User: The target is a helix-turn-helix protein from Chitinophaga, possibly a single domain of it.

Target sequence: MSNYMEELYIFAFNVTAAQNARGFSEMDLAAIMGVEVSYLNKILNARRQPGFRMIHRIAEALDMPAGELLSTIPPPEELQKFKESLIELHRKNLERKKQQAASKPRNSKTTRKNSTAAK

Starting binder sequence: ESRKERRQRLVYEAFLAFRRELRRRGRPLTPEIYRAFFVAARVYLRTGDEEAFRRALEEALRAA

Computed backbone of the complex, before any changes:
């Protein structure tokens, strides 16, 4: 039921391993694919699911079958370390947003409801 | 389709053709060949110069 995250981590790991084996970076891969590196980065950090079209494009750029990227079982210790690093990044990002929300003025009761007439 | 989107699509299509040509020549996609492609692609995305892009790719194929 929550298996979709596991498959997303496996895909992100396998793509990263494949690009490293070919001697180029995430930015290099994005350049080959003709896409924004920020978009590819979100996929490889497991923050966005790639659609089928994007999975195909990544596989073509790496010159390997998409099924291999989706199904190859990474070394368990390396996959777990990778997942933990991405989960920790997610956790830190959520905590930062929570702090930002908590520090914002609420209702702006102190100032005419909001800011002065900005509205 | 915006100009940026057209250039990005052209780069991807050029990569597929480039890889097909390497396969026809019996040559693998080595890290050096990948690097040659991404350098040429970044220049093209910046300049829009299709002829220069094509020439850079032909040179990369010959060096491979």

All structures and binding outcomes here are computed, not measured.

What do the binder edits R19->K and R23->Y do in the first trial?

Advisor: Predicted affinity rises sharply, and this design becomes the template, the best so far on which new edits are made. Both positions lie in the binder's first helix. K19 keeps the arginine's salt bridges to target E60 and D63 and its hydrogen bond to the E60 backbone. Y23 replaces a salt bridge to D63 with a hydrogen bond and close packing, while binder Y12 loses contact with E60. Lysine and tyrosine may fit this acidic patch better than two arginines, but neither edit is tested alone.

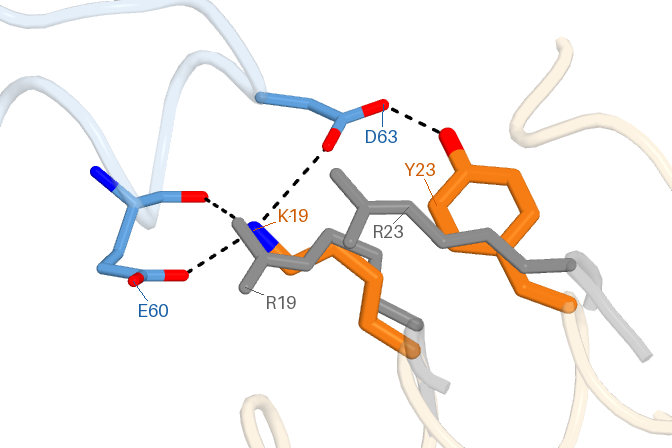
R19->K and R23->Y beside target E60 and D63, with old side chains gray, new ones orange and target residues blue. In every panel, a dashed line is a polar contact in that particular model; the description keeps to bonds found in a majority of the models.

User: What about Q8->R with K19->R?

Advisor: The pair is predicted to be strongly deleterious, so the template stays. In the first helix, Q8 rests against target G34 and hydrogen-bonds to E36. R8 forms a salt bridge with E36, but binder K4 loses its own, suggesting that they compete. R19 keeps the lysine's polar contacts, while binder Y34 loses touch with target R22. Either edit could contribute.

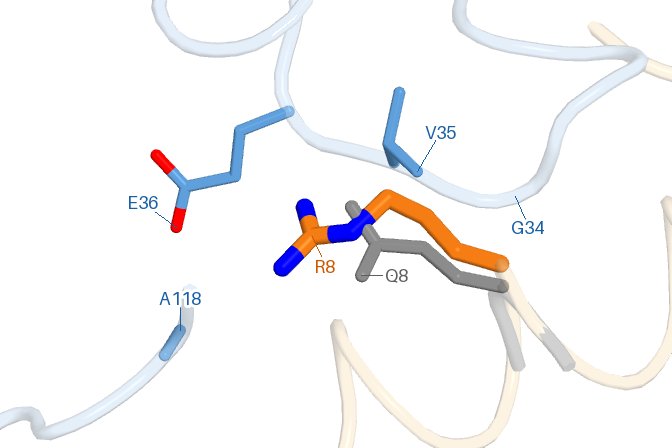
Q8->R with target G34, V35 and E36.

User: And Q8->V alone?

Advisor: It scores far below the template, with no reliable placement on the target. Valine is short and nonpolar, so it cannot reproduce glutamine's hydrogen bond to target E36, which may help anchor this end of the helix.

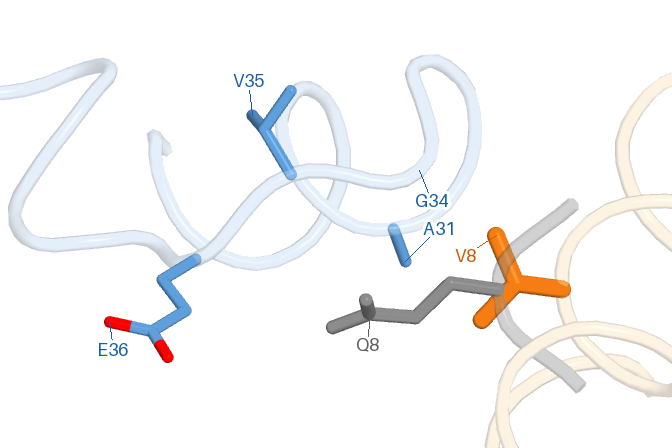
Q8->V with target A31, G34, V35 and E36.

User: How does F37->M fare?

Advisor: Predicted affinity falls steeply. F37, in the binder's second helix, lies against target I32, and with methionine the binding geometry becomes uncertain. A rigid ring may cover this hydrophobic residue better than a flexible chain does.

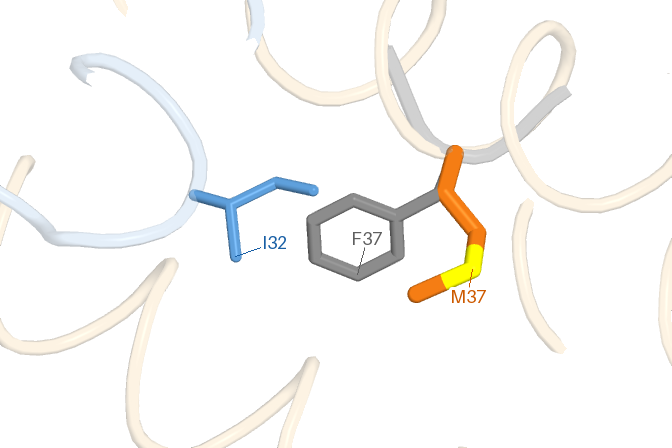
F37->M, laid onto the template's pose, beside target I32.

User: What happens with L16->F and L29->E?

Advisor: The variant is predicted to bind much more weakly and has no dependable pose. L16 in the first helix touches target E60, and L29 in the following loop touches target D63. Phenylalanine could be too bulky, and glutamate could repel D63, but the trial cannot separate these possibilities.

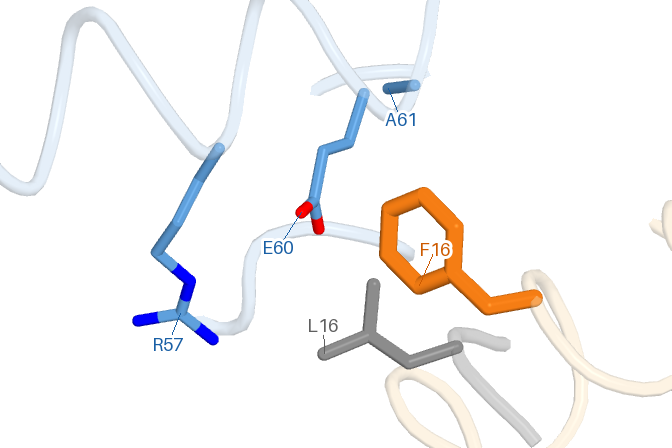
L16->F with target R57, E60 and A61.

User: What does F38->Y do?

Advisor: The predicted effect is strongly negative. F38, in the second helix, nestles against target F24, D28 and I32, whereas the tyrosine variant cannot be placed with confidence. The added hydroxyl may crowd this partly hydrophobic site or be buried without a partner.

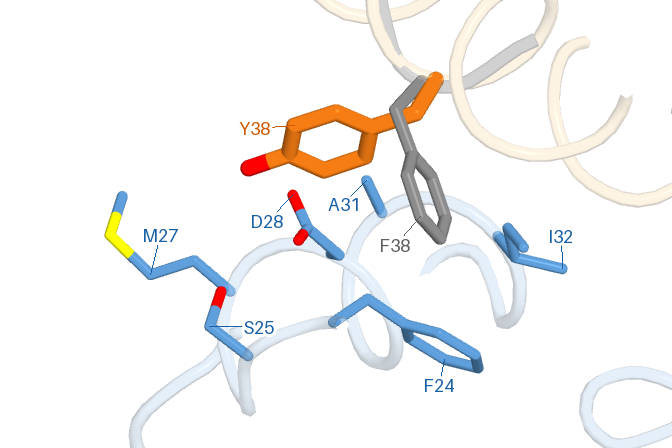
F38->Y, laid onto the template's pose, near target F24, D28 and I32.

User: How about Y12->I with Y23->H?

Advisor: Together they score far below the template, and the modelled complex is unreliable. In the first helix, Y12 spans target I32, M33 and R57, while Y23 hydrogen-bonds to target D63. Both replacements are shorter and may fail to reach these partners, though their separate effects are unknown.

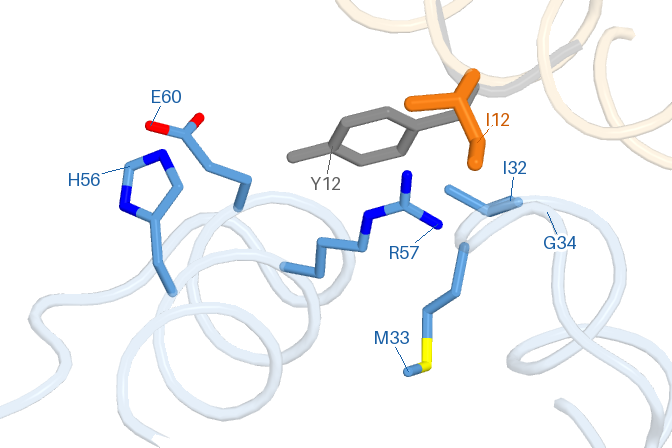
Y12->I, laid onto the template's pose, near target I32, M33 and R57.

User: And Y12->G by itself?

Advisor: It is predicted to be highly deleterious. Where tyrosine lies against target I32, M33 and R57, glycine only grazes the stretch from A31 to G34. Removing the ring probably leaves a gap, and glycine may also destabilize the helix.

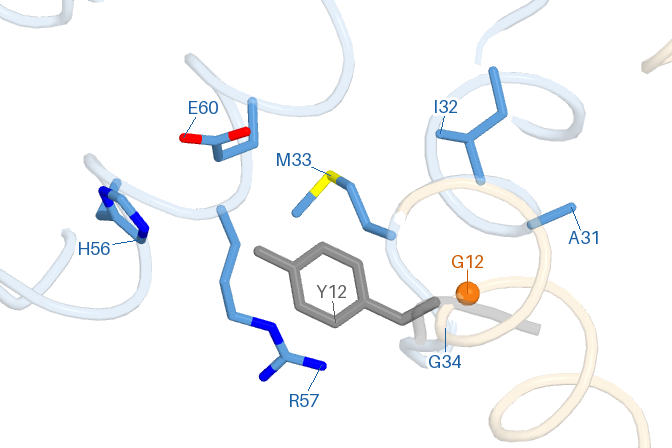
Y12->G with target A31 to G34 and R57.

User: What comes of combining Q8->N and F38->Y?

Advisor: Predicted affinity drops a long way, and no trustworthy pose emerges. Asparagine keeps glutamine's amide but may be too short to reach target E36. However, F38->Y already scores poorly alone, so this says little about asparagine.

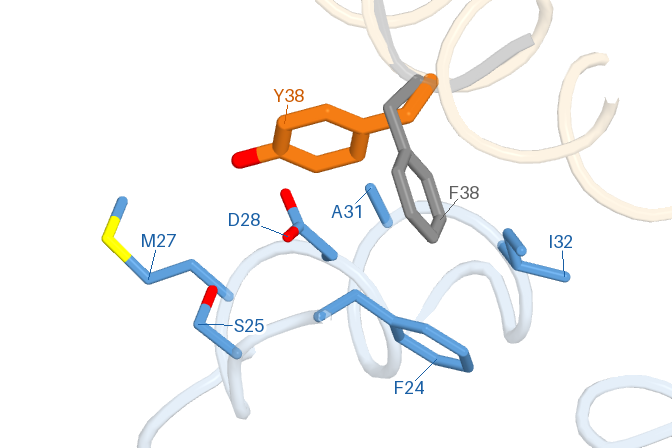
F38->Y, laid onto the template's pose, with target F24, D28 and I32.

User: What about Q8->W with Y12->L?

Advisor: This variant is predicted to bind far more weakly, with its position on the target unresolved. Tryptophan puts a bulky ring where glutamine meets target G34 and E36, and leucine removes the ring that meets target M33 and R57. Either change could disturb the seating of the first helix.

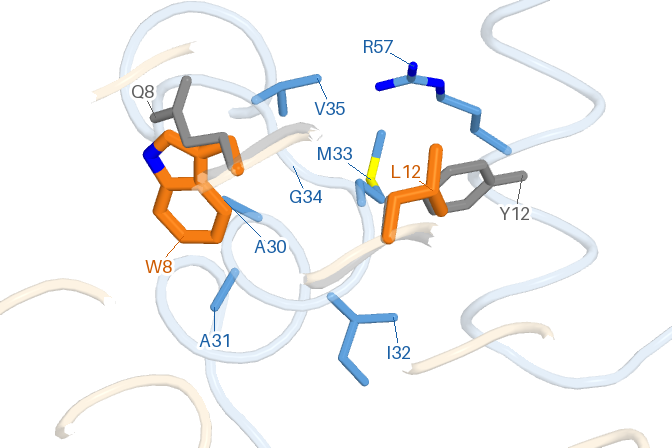
Q8->W and Y12->L, laid onto the template's pose, near target A30 to V35 and R57.

User: How do V11->T and V43->A fare?

Advisor: The pair is predicted to be beneficial and becomes the new template. V11, in the first helix, only brushes target A31 and I32, and T11 brushes just A31. Position 43, in the second helix, makes no lasting target contact with either side chain. The contacts do not explain the gain, and neither edit can be credited alone.

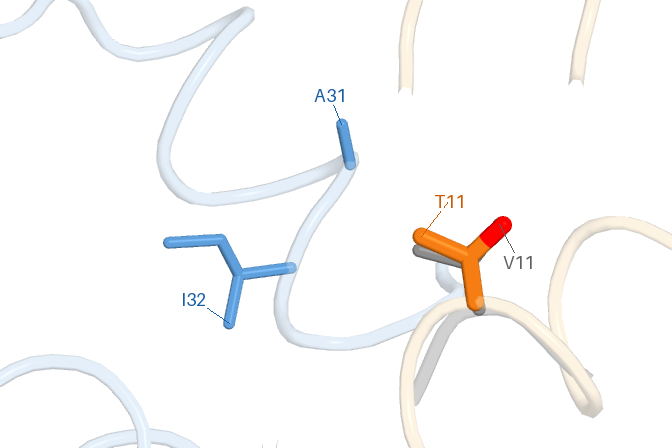
V11->T beside target A31 and I32.

User: What do L16->M and Y34->F do?

Advisor: Their predicted effect is large and negative, leaving no well-defined pose. Binder Y34, in the second helix, sits against target R22, F24 and I32 and hydrogen-bonds to the backbone of A61 and L62. Phenylalanine lacks the hydroxyl for those bonds, a plausible cause, although methionine may also alter how position 16 meets target E60.

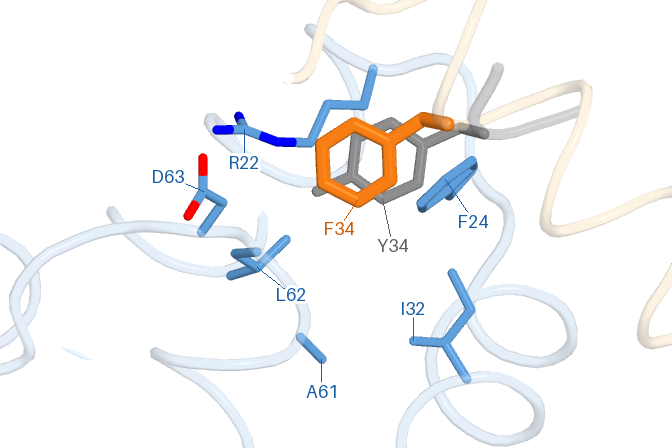
Y34->F with target R22, F24, I32, A61 and L62.

User: And F38->I?

Advisor: It is predicted to bind more tightly and is carried forward as the template. I38 keeps the contacts with target F24, D28 and I32, and binder R42 gains one with target M27. Taken with the tyrosine result, this suggests that the site prefers a compact, nonpolar side chain, which may let the second helix settle closer.

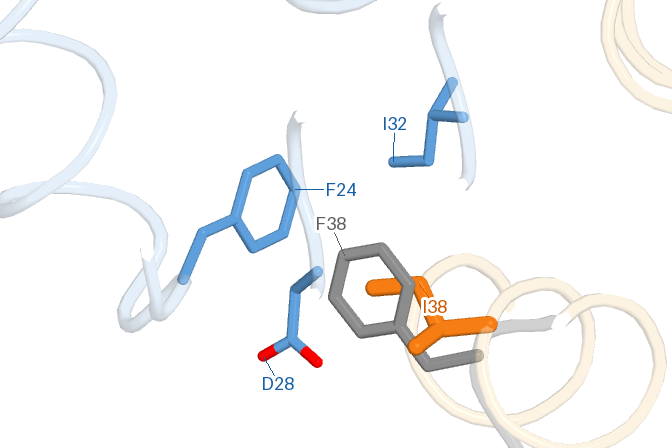
F38->I against target F24, D28 and I32.

User: What happens with Y12->V?

Advisor: Predicted affinity falls sharply. Y12 in the current template touches target M33, R57 and E60, but valine reaches only M33. Binder Q8 also loses contact with target V35, and a regained contact between binder Y34 and target R22 does not appear to compensate. As with glycine, the side chain seems too small to bridge the target's helices.

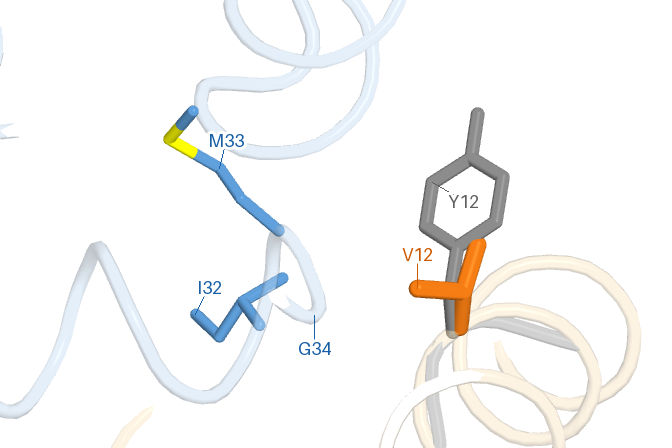
Y12->V, with the old binder laid onto the new pose, beside target I32, M33 and G34.

User: What about Y12->W with F15->Y?

Advisor: The pair scores far below the template and yields no convincing arrangement. Tryptophan may be the wrong shape for the space by target M33 and R57. One turn along the helix, F15 meets the nonpolar target residues I32 and A61, where a hydroxyl may be unwelcome. The loss cannot be assigned to one edit.

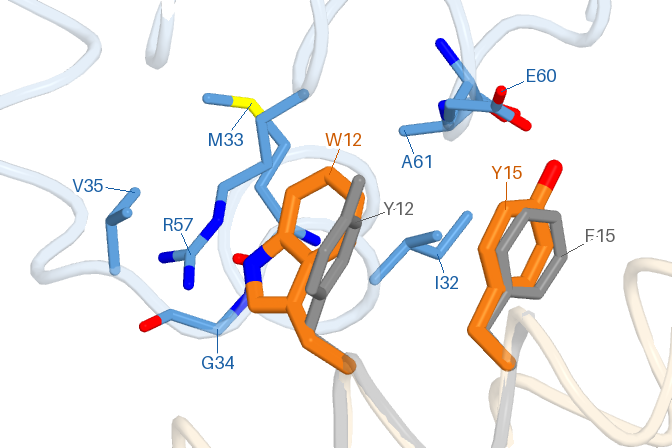
Y12->W and F15->Y, laid onto the template's pose, near target I32, M33, R57 and A61.

User: How does F15->L fare?

Advisor: It is predicted to be strongly deleterious. Leucine still touches target I32 and A61, but binder Y23 loses its hydrogen bond and packing with target D63, and binder Y34 loses contact with I32. The phenyl ring may therefore set the spacing that its neighbors depend on.

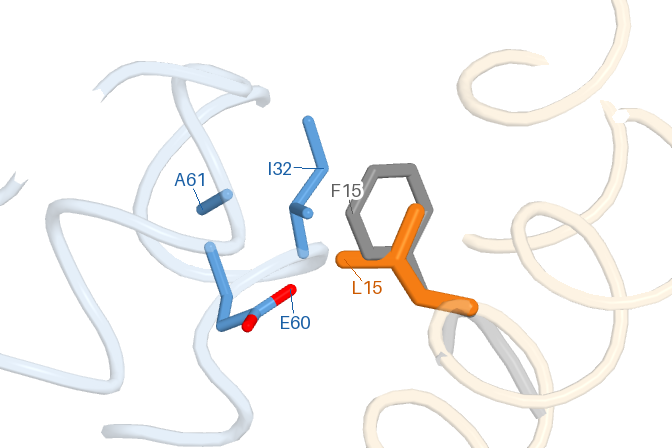
F15->L with target I32, E60 and A61.

User: And K4->R with K19->R?

Advisor: The pair is predicted to be neutral, so the template stays. R4, early in the first helix, keeps the salt bridge to target E36 and adds some packing against it. R19 reproduces the lysine's contacts with target E60 and D63. Either positive residue seems acceptable at these positions. That hints that Y23 drives the first trial's gain and R8 the second trial's loss, though neither is isolated.

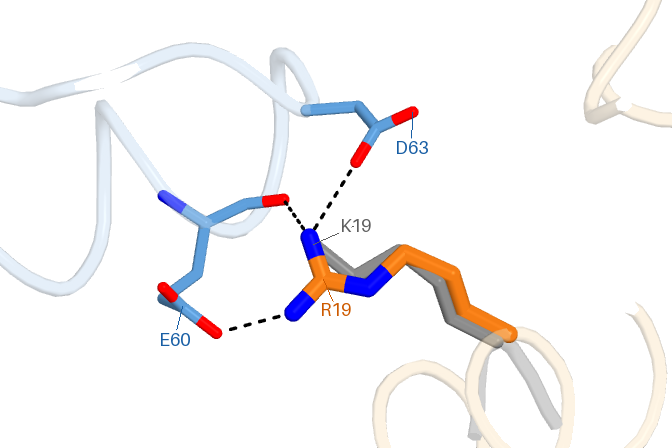
K19->R beside target E60 and D63.

User: Which design is best overall, and what does this target want from a binder?

Advisor: The best design carries V11->T, R19->K, R23->Y, F38->I and V43->A. It is predicted to bind much more tightly than the starting design, with a confidently modelled interface.

Final binder sequence: ESRKERRQRLTYEAFLAFKRELYRRGRPLTPEIYRAFIVAARAYLRTGDEEAFRRALEEALRAA

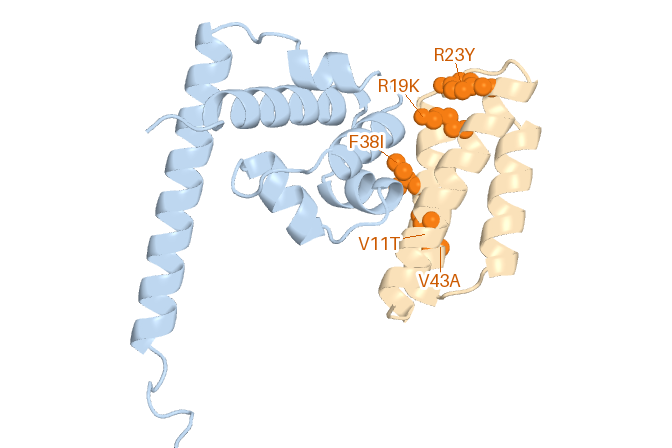
The final complex, with the target pale blue, the binder pale orange and side chains that differ from the start as orange spheres.

The predictions favor a hydrophobic center around target F24, I32, M33 and A61, covered by both binder helices. Tyrosine at binder position 12 and phenylalanine at 15 and 37 each score far above the smaller or more flexible replacements tested alone, while position 38 does best with isoleucine. Y34 combines packing with hydrogen bonds to the target's A61 and L62 backbone, and it is worth keeping along with L16 and L29, although these are changed only in paired edits.

Around that center, the predictions favor polar partners for the target's acidic residues. Target E36 pairs with a positive residue at binder position 4 and glutamine at 8. Target E60 and D63 pair with lysine or arginine at 19, and D63 also with tyrosine at 23. In the final model, binder R35 and R42 form salt bridges with target D28, and binder L45 rests against target A31, though none of these positions is edited.

The predictions argue against shrinking the rings at binder positions 12 and 15, putting methionine at 37, adding a hydroxyl at 38, or replacing Q8, since every variant that changes it scores far below its template.